Interviewer: The target is a nuclear transport factor 2 family protein from Bacillaceae.

Target sequence: MSNLRVEHAKSWFHDVFGSGDLDRLDEIAIAEVKIETAGRHLVGKQEFIGFLEWYRSTFTDSQWELHDIITGDGKVVIRYTGTSIYAGGWLDLPAREEPVKETGVLIFAYNRDLISKVWCELSDLEVYSDLGGLAHMKNAES

Starting minibinder sequence: MSAAKRRKIRELKAKLKSVRDKARVLVRNARMNPGKASPDEDRELKKLLEQEERYYNQIQELKR

Designer: All structures and binding outcomes here are computed predictions, and none has been measured.

Interviewer: The binder's Ala37, in the loop between its helices, only grazes the target's Leu91. What does A37M do?

Designer: Predicted binding is essentially unchanged, so Ala37 stays. Methionine rests against Leu91, but the binder's Asn33 and Gly35 lose hydrogen bonds to the target, which may cancel the gain.

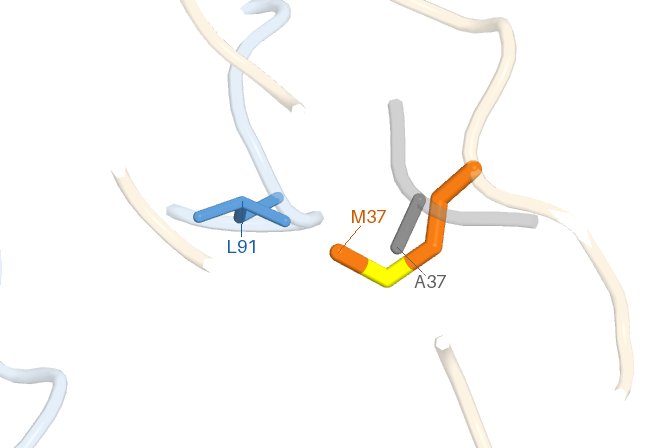
A37M beside the target's Leu91, with the old side chain gray, the new one orange and target residues blue. Here and below, any dashes link polar atoms that lie close in one sampled model; the text counts only contacts that most of the models share.

Interviewer: Glu52, on the binder's second helix, lies against the target's Leu134. How about E52K?

Designer: It is predicted to weaken binding, and Glu52 stays. No reliable bound structure emerges, so the contacts cannot tell us whether the reversed charge is responsible.

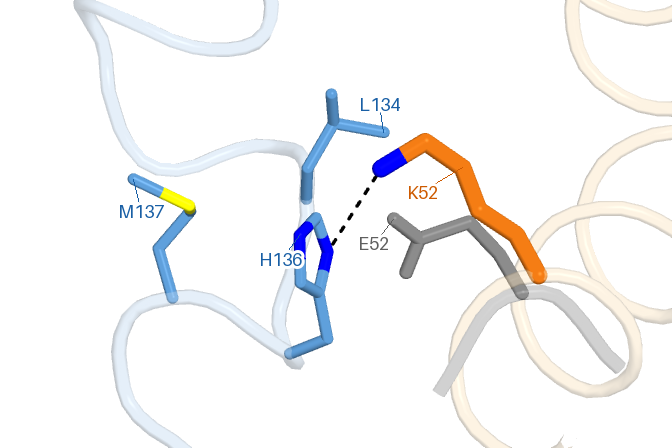
E52K with the target's Leu134, His136 and Met137.

Interviewer: Val27, on the binder's first helix, nestles among the target's Trp90, Leu91, Asp124, Leu125 and Tyr128. What happens with V27F?

Designer: It scores far below the starting design and is dropped. Its placement is uncertain, but an aromatic ring may be too bulky for this mostly hydrophobic pocket.

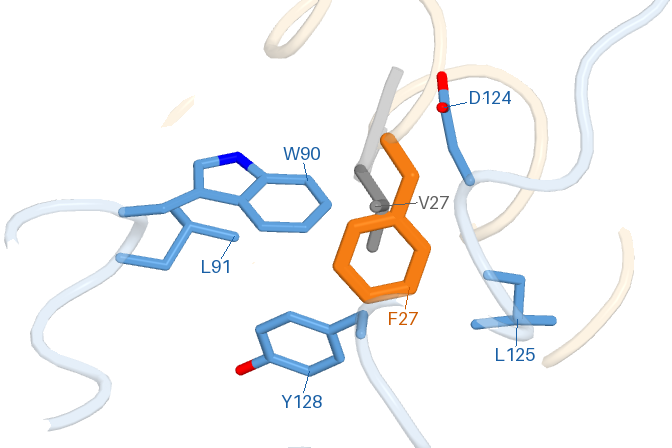
V27F with the target's Trp90, Leu91, Asp124, Leu125 and Tyr128.

Interviewer: On that helix, Arg20 touches the target's Met137, while Arg24 touches Leu125 and forms a salt bridge with Glu126. What about R20E with R24H?

Designer: The pair is predicted to weaken binding, so neither is kept. There is no trustworthy model of the complex. Removing positive charge near the target's acidic residues could hurt, but I cannot separate the two mutations.

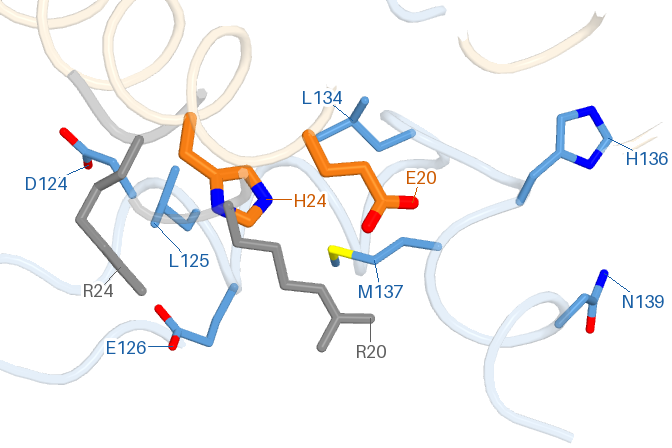
R20E and R24H near the target's Asp124, Leu125, Glu126 and Met137.

Interviewer: And R24Y alone, replacing the arginine that meets the target's Leu125 and Glu126?

Designer: That scores below the starting design, and Arg24 stays. The binding arrangement is unresolved, though tyrosine has no positive charge to offer Glu126, a plausible cost.

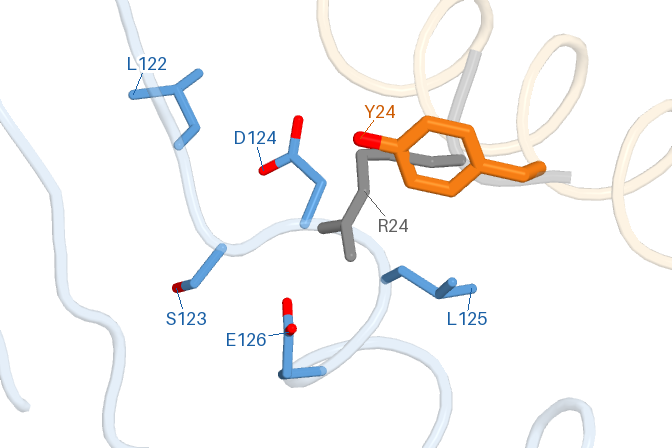
R24Y with the target's Asp124, Leu125 and Glu126.

Interviewer: What does R20Y do, where the binder's arginine leans on the target's Met137?

Designer: It is predicted to strengthen binding greatly and becomes the best design so far. Tyr20 packs against the target's Leu134, Met137 and Ala140 and hydrogen-bonds to the Met137 backbone. A ring tipped with a hydroxyl seems well suited to nonpolar side chains beside exposed backbone. The binder's Glu52 also gains a hydrogen bond to the backbone of the target's His136.

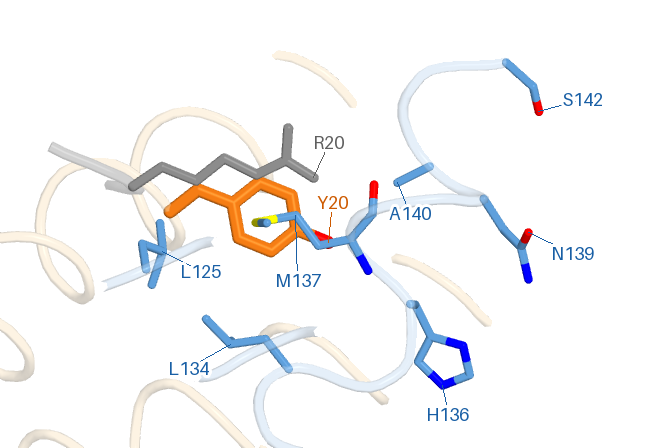
R20Y with the target's Leu134, Met137 and Ala140.

Interviewer: With Tyr20 in place, what about V27Q, in the target's pocket around Trp90, Leu91 and Leu125?

Designer: Predicted binding falls sharply, so valine remains. No dependable complex emerges. Glutamine is longer and polar, and burying its amide without suitable partners would probably be costly.

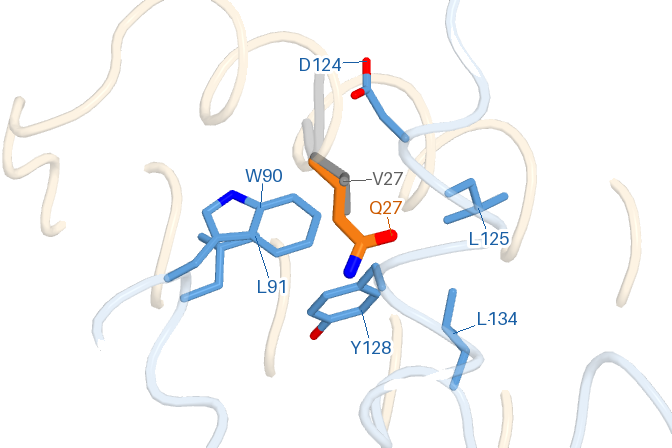
V27Q laid onto the earlier design's pose, with the target's Trp90, Leu91, Leu125 and Tyr128.

Interviewer: The binder's Arg24 contacts the target's Leu125 and Glu126. How does R24M fare?

Designer: It scores below the best design so far and is set aside. Methionine keeps the Leu125 contact but loses the salt bridge. Together with the tyrosine result, that suggests the charge matters and packing alone is insufficient.

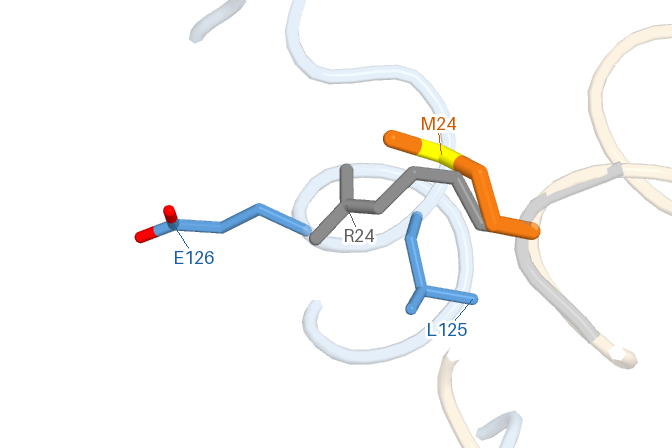
R24M with the target's Leu125 and Glu126.

Interviewer: The binder's Glu52 now touches the target's Leu134 and His136 and hydrogen-bonds to the backbone of Ala135, His136 and Met137. What about E52S?

Designer: The mutation is predicted to weaken binding, so it is not kept. Serine only brushes Leu134 and His136, and the binder's Tyr20 loses its hydrogen bond too. The site probably needs both reach and a hydrogen-bond acceptor: serine is short, and lysine's charged tip only donates.

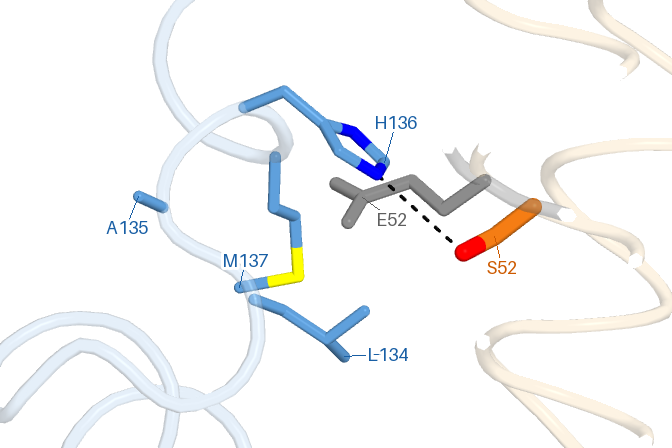
E52S with the target's Leu134, Ala135, His136 and Met137.

Interviewer: Asn29, on the binder's first helix, hydrogen-bonds to the target's Arg40 backbone. Tyr56, on the second, lies against His136, Asn139 and Ala140. What do N29Q and Y56I do together?

Designer: They score far below the best design so far, and both are dropped. Gln29 touches Arg40 without that hydrogen bond, and Ile56 keeps His136 and Ala140 but misses Asn139. The binder's Gly35 and Glu53 also lose hydrogen bonds. Either mutation, or both, could be responsible.

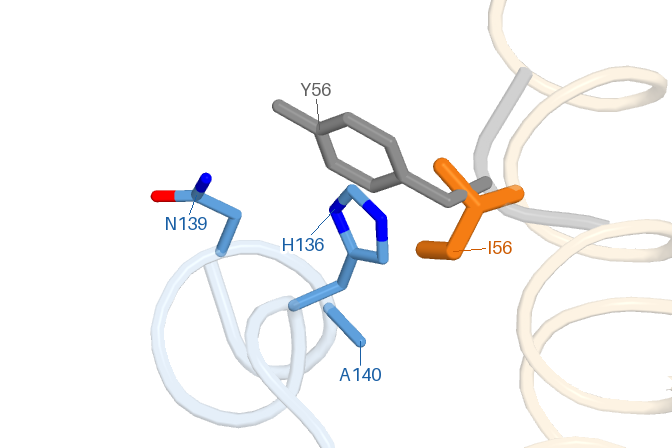
Y56I with the target's His136, Asn139 and Ala140.

Interviewer: Take Y56L alone, replacing the ring that meets the target's His136, Asn139 and Ala140.

Designer: Weaker binding is predicted, and Tyr56 stays. Leucine touches the target's Met137 instead, and the binder's Tyr20 loses its hydrogen bond there. A broad ring may span this surface better than a branched aliphatic side chain.

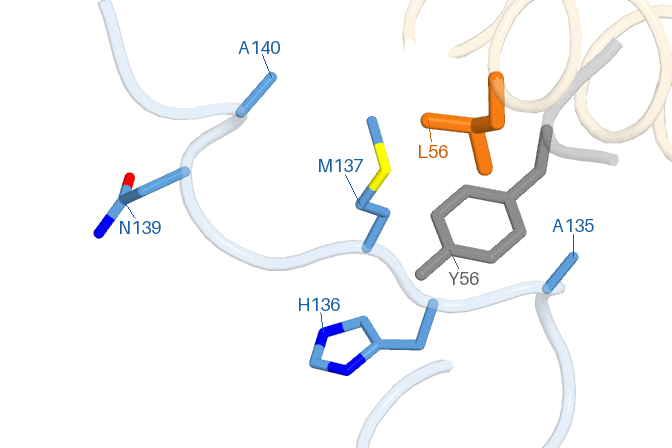
Y56L with the target's His136, Met137, Asn139 and Ala140.

Interviewer: What about V27A, where valine touches the target's Trp90, Leu91, Asp124, Leu125 and Tyr128?

Designer: It scores far below the best design so far and is discarded. Alanine retains only the Asp124 contact, probably leaving the hydrophobic pocket underfilled.

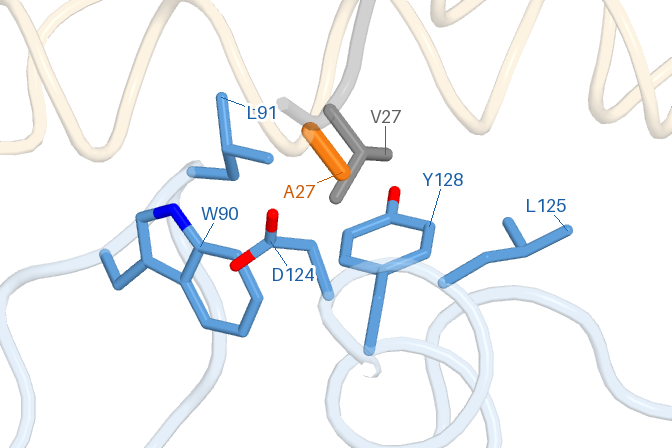
V27A with the target's Trp90, Leu91, Asp124, Leu125 and Tyr128.

Interviewer: Ala30, on the binder's first helix, rests on the target's Leu91. What does A30Q change?

Designer: Predicted binding stays about level, so alanine remains. Glutamine keeps Leu91 and adds a hydrogen bond to the target's Trp90, but the backbone hydrogen bond between the binder's Gly35 and Leu91 disappears. It looks like an even trade.

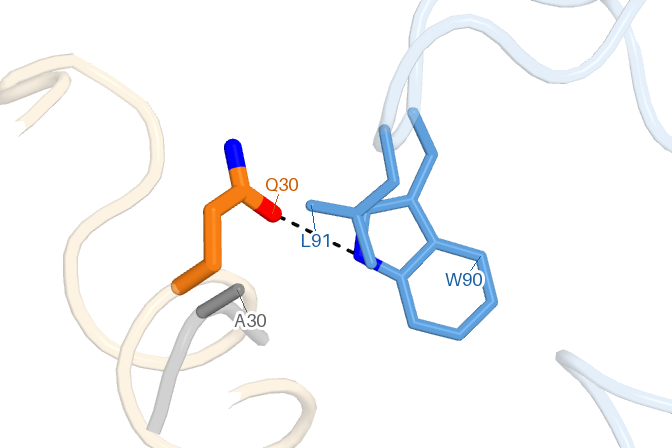
A30Q with the target's Trp90 and Leu91.

Interviewer: Pro34, in the binder's loop, sits against the target's Trp54. How does P34Q do?

Designer: It is predicted to strengthen binding and joins Tyr20 in the best design so far. Gln34 touches the target's Gly50 and Trp54, and its backbone hydrogen-bonds to Trp54. The backbone of the binder's Val27 also gains a hydrogen bond to the target's Trp90. Removing proline's rigid ring may let the loop settle more favorably.

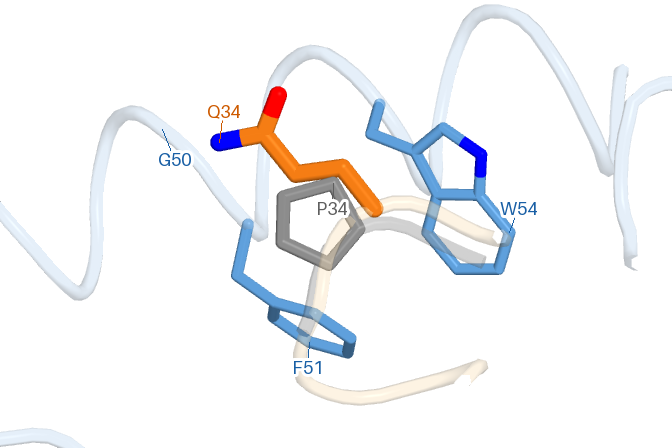
P34Q with the target's Gly50, Phe51 and Trp54.

Interviewer: Val27 now has that hydrogen bond alongside its pocket contacts. What happens with V27I?

Designer: It scores below the best design so far, so valine stays. Isoleucine keeps the target's Trp90 and Tyr128 and reaches Leu134, but loses Leu91, Asp124 and Leu125. Even one extra carbon seems to disturb the fit.

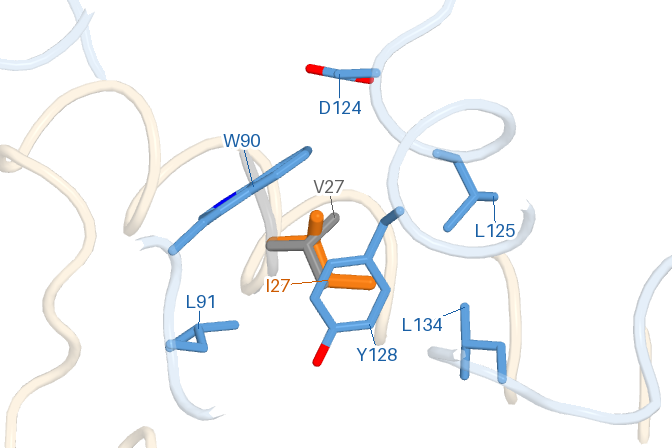
V27I with the target's Trp90, Leu91, Asp124, Leu125, Tyr128 and Leu134.

Interviewer: Leu45, on the binder's second helix, just skims the target's Leu91 and Tyr128. What about L45F?

Designer: There is little predicted difference, and Leu45 stays. Phenylalanine packs against both, but the binder's Val27 loses Leu91, so the ring may merely redistribute the packing.

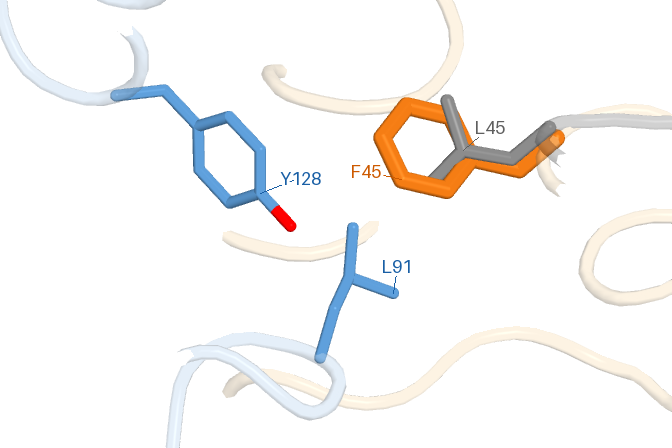
L45F with the target's Leu91 and Tyr128.

Interviewer: Near that helix's end, Lys63 hydrogen-bonds to the backbone of the target's Ser142. And K63H?

Designer: It scores about the same and is not carried forward. Histidine makes no lasting target contact, suggesting that this bond between chain ends contributes little.

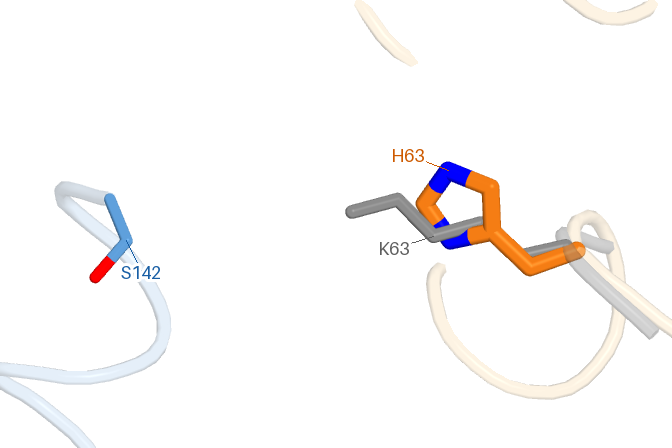
K63H with the target's Ser142.

Interviewer: On the binder's first helix, Ala23 grazes the target's Leu125 and Leu134, while Met32 touches Thr37, Arg40, Leu42 and Phe51. What do A23V and M32V do together?

Designer: They are predicted to strengthen binding, and both enter the best design so far. Val23 packs against the target's Leu125 and Tyr128, while Val32 keeps just Arg40 and Leu42. The binder's Arg28 gains a salt bridge with the target's Glu121, though Val27 loses Leu125. The helix may seat better overall, but neither mutation can be credited alone.

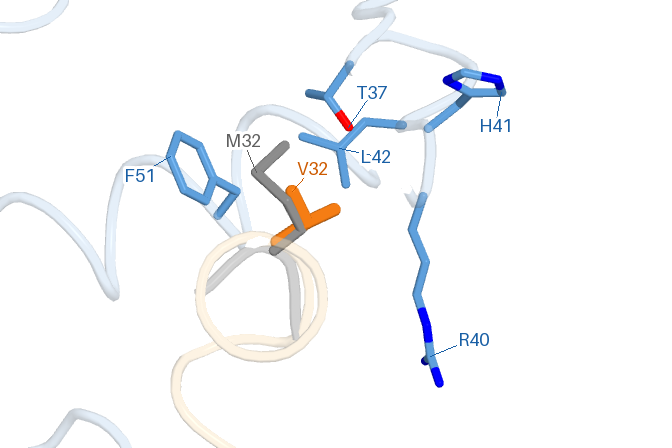
M32V with the target's Thr37, Arg40, Leu42 and Phe51.

Interviewer: In this setting, the binder's Val27 touches the target's Trp90, Leu91 and Tyr128, with a backbone hydrogen bond to Trp90. What does V27Q do here?

Designer: It is predicted to weaken binding severely and is dropped. Again there is no convincing bound structure, and the pocket presumably still disfavors a longer, polar side chain.

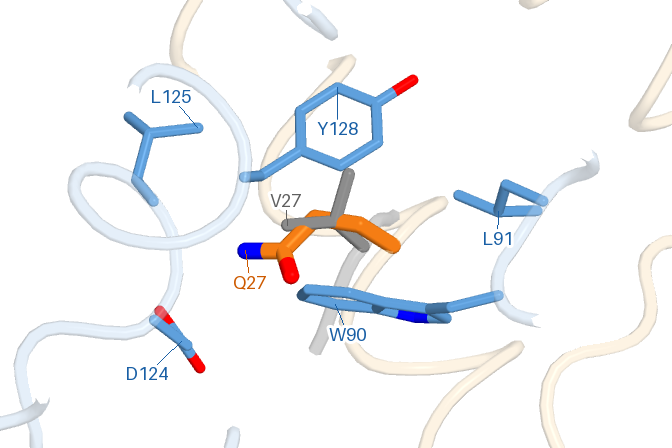
V27Q with the target's Trp90, Leu91, Asp124, Leu125 and Tyr128.

Interviewer: Which design comes out best overall?

Designer: The one carrying R20Y, A23V, M32V and P34Q. It scores far above the starting design, and its interface is predicted with confidence.

Final sequence: MSAAKRRKIRELKAKLKSVYDKVRVLVRNARVNQGKASPDEDRELKKLLEQEERYYNQIQELKR

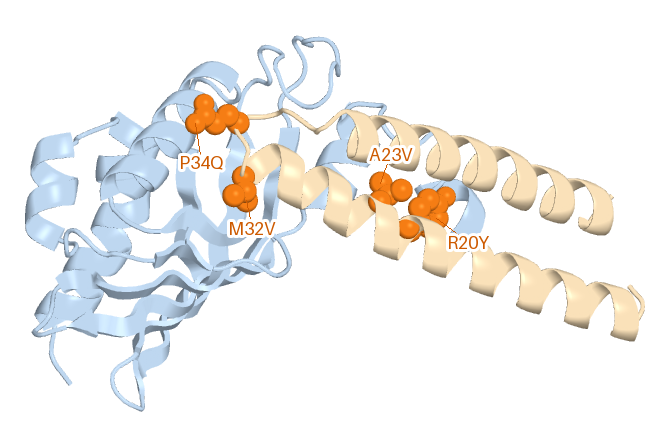
The final complex, with the target pale blue, the binder pale orange and side chains that differ from the start as orange spheres.

Interviewer: What does this target want from a binder?

Designer: The predictions favor a closely fitted hydrophobic center, with the binder's Val27 against the target's Trp90, Leu91 and Tyr128. Smaller, larger and polar replacements all fare worse. Valines at binder positions 23 and 32 are favored as a pair.

Along the target's stretch from Leu134 to Ala140, they favor tyrosines at binder positions 20 and 56, and glutamate at 52 to hydrogen-bond with the backbone. In the binder's loop, glutamine beats proline at 34, beside the target's Trp54.

The target's acidic residues appear to want positive partners. The binder's Arg24 pairs with Asp124 and Glu126, and its replacements score lower. Arg28 pairs with Glu121 and Asp124, and Arg31 with Glu102, though their importance is untested.

The predictions argue against resizing Val27, neutralizing Arg24, shortening Glu52 or reversing its charge, and replacing the Tyr56 ring with an aliphatic side chain. Extra bulk at binder positions 30, 37 and 45 brings no clear benefit, apparently because the new contacts displace existing ones.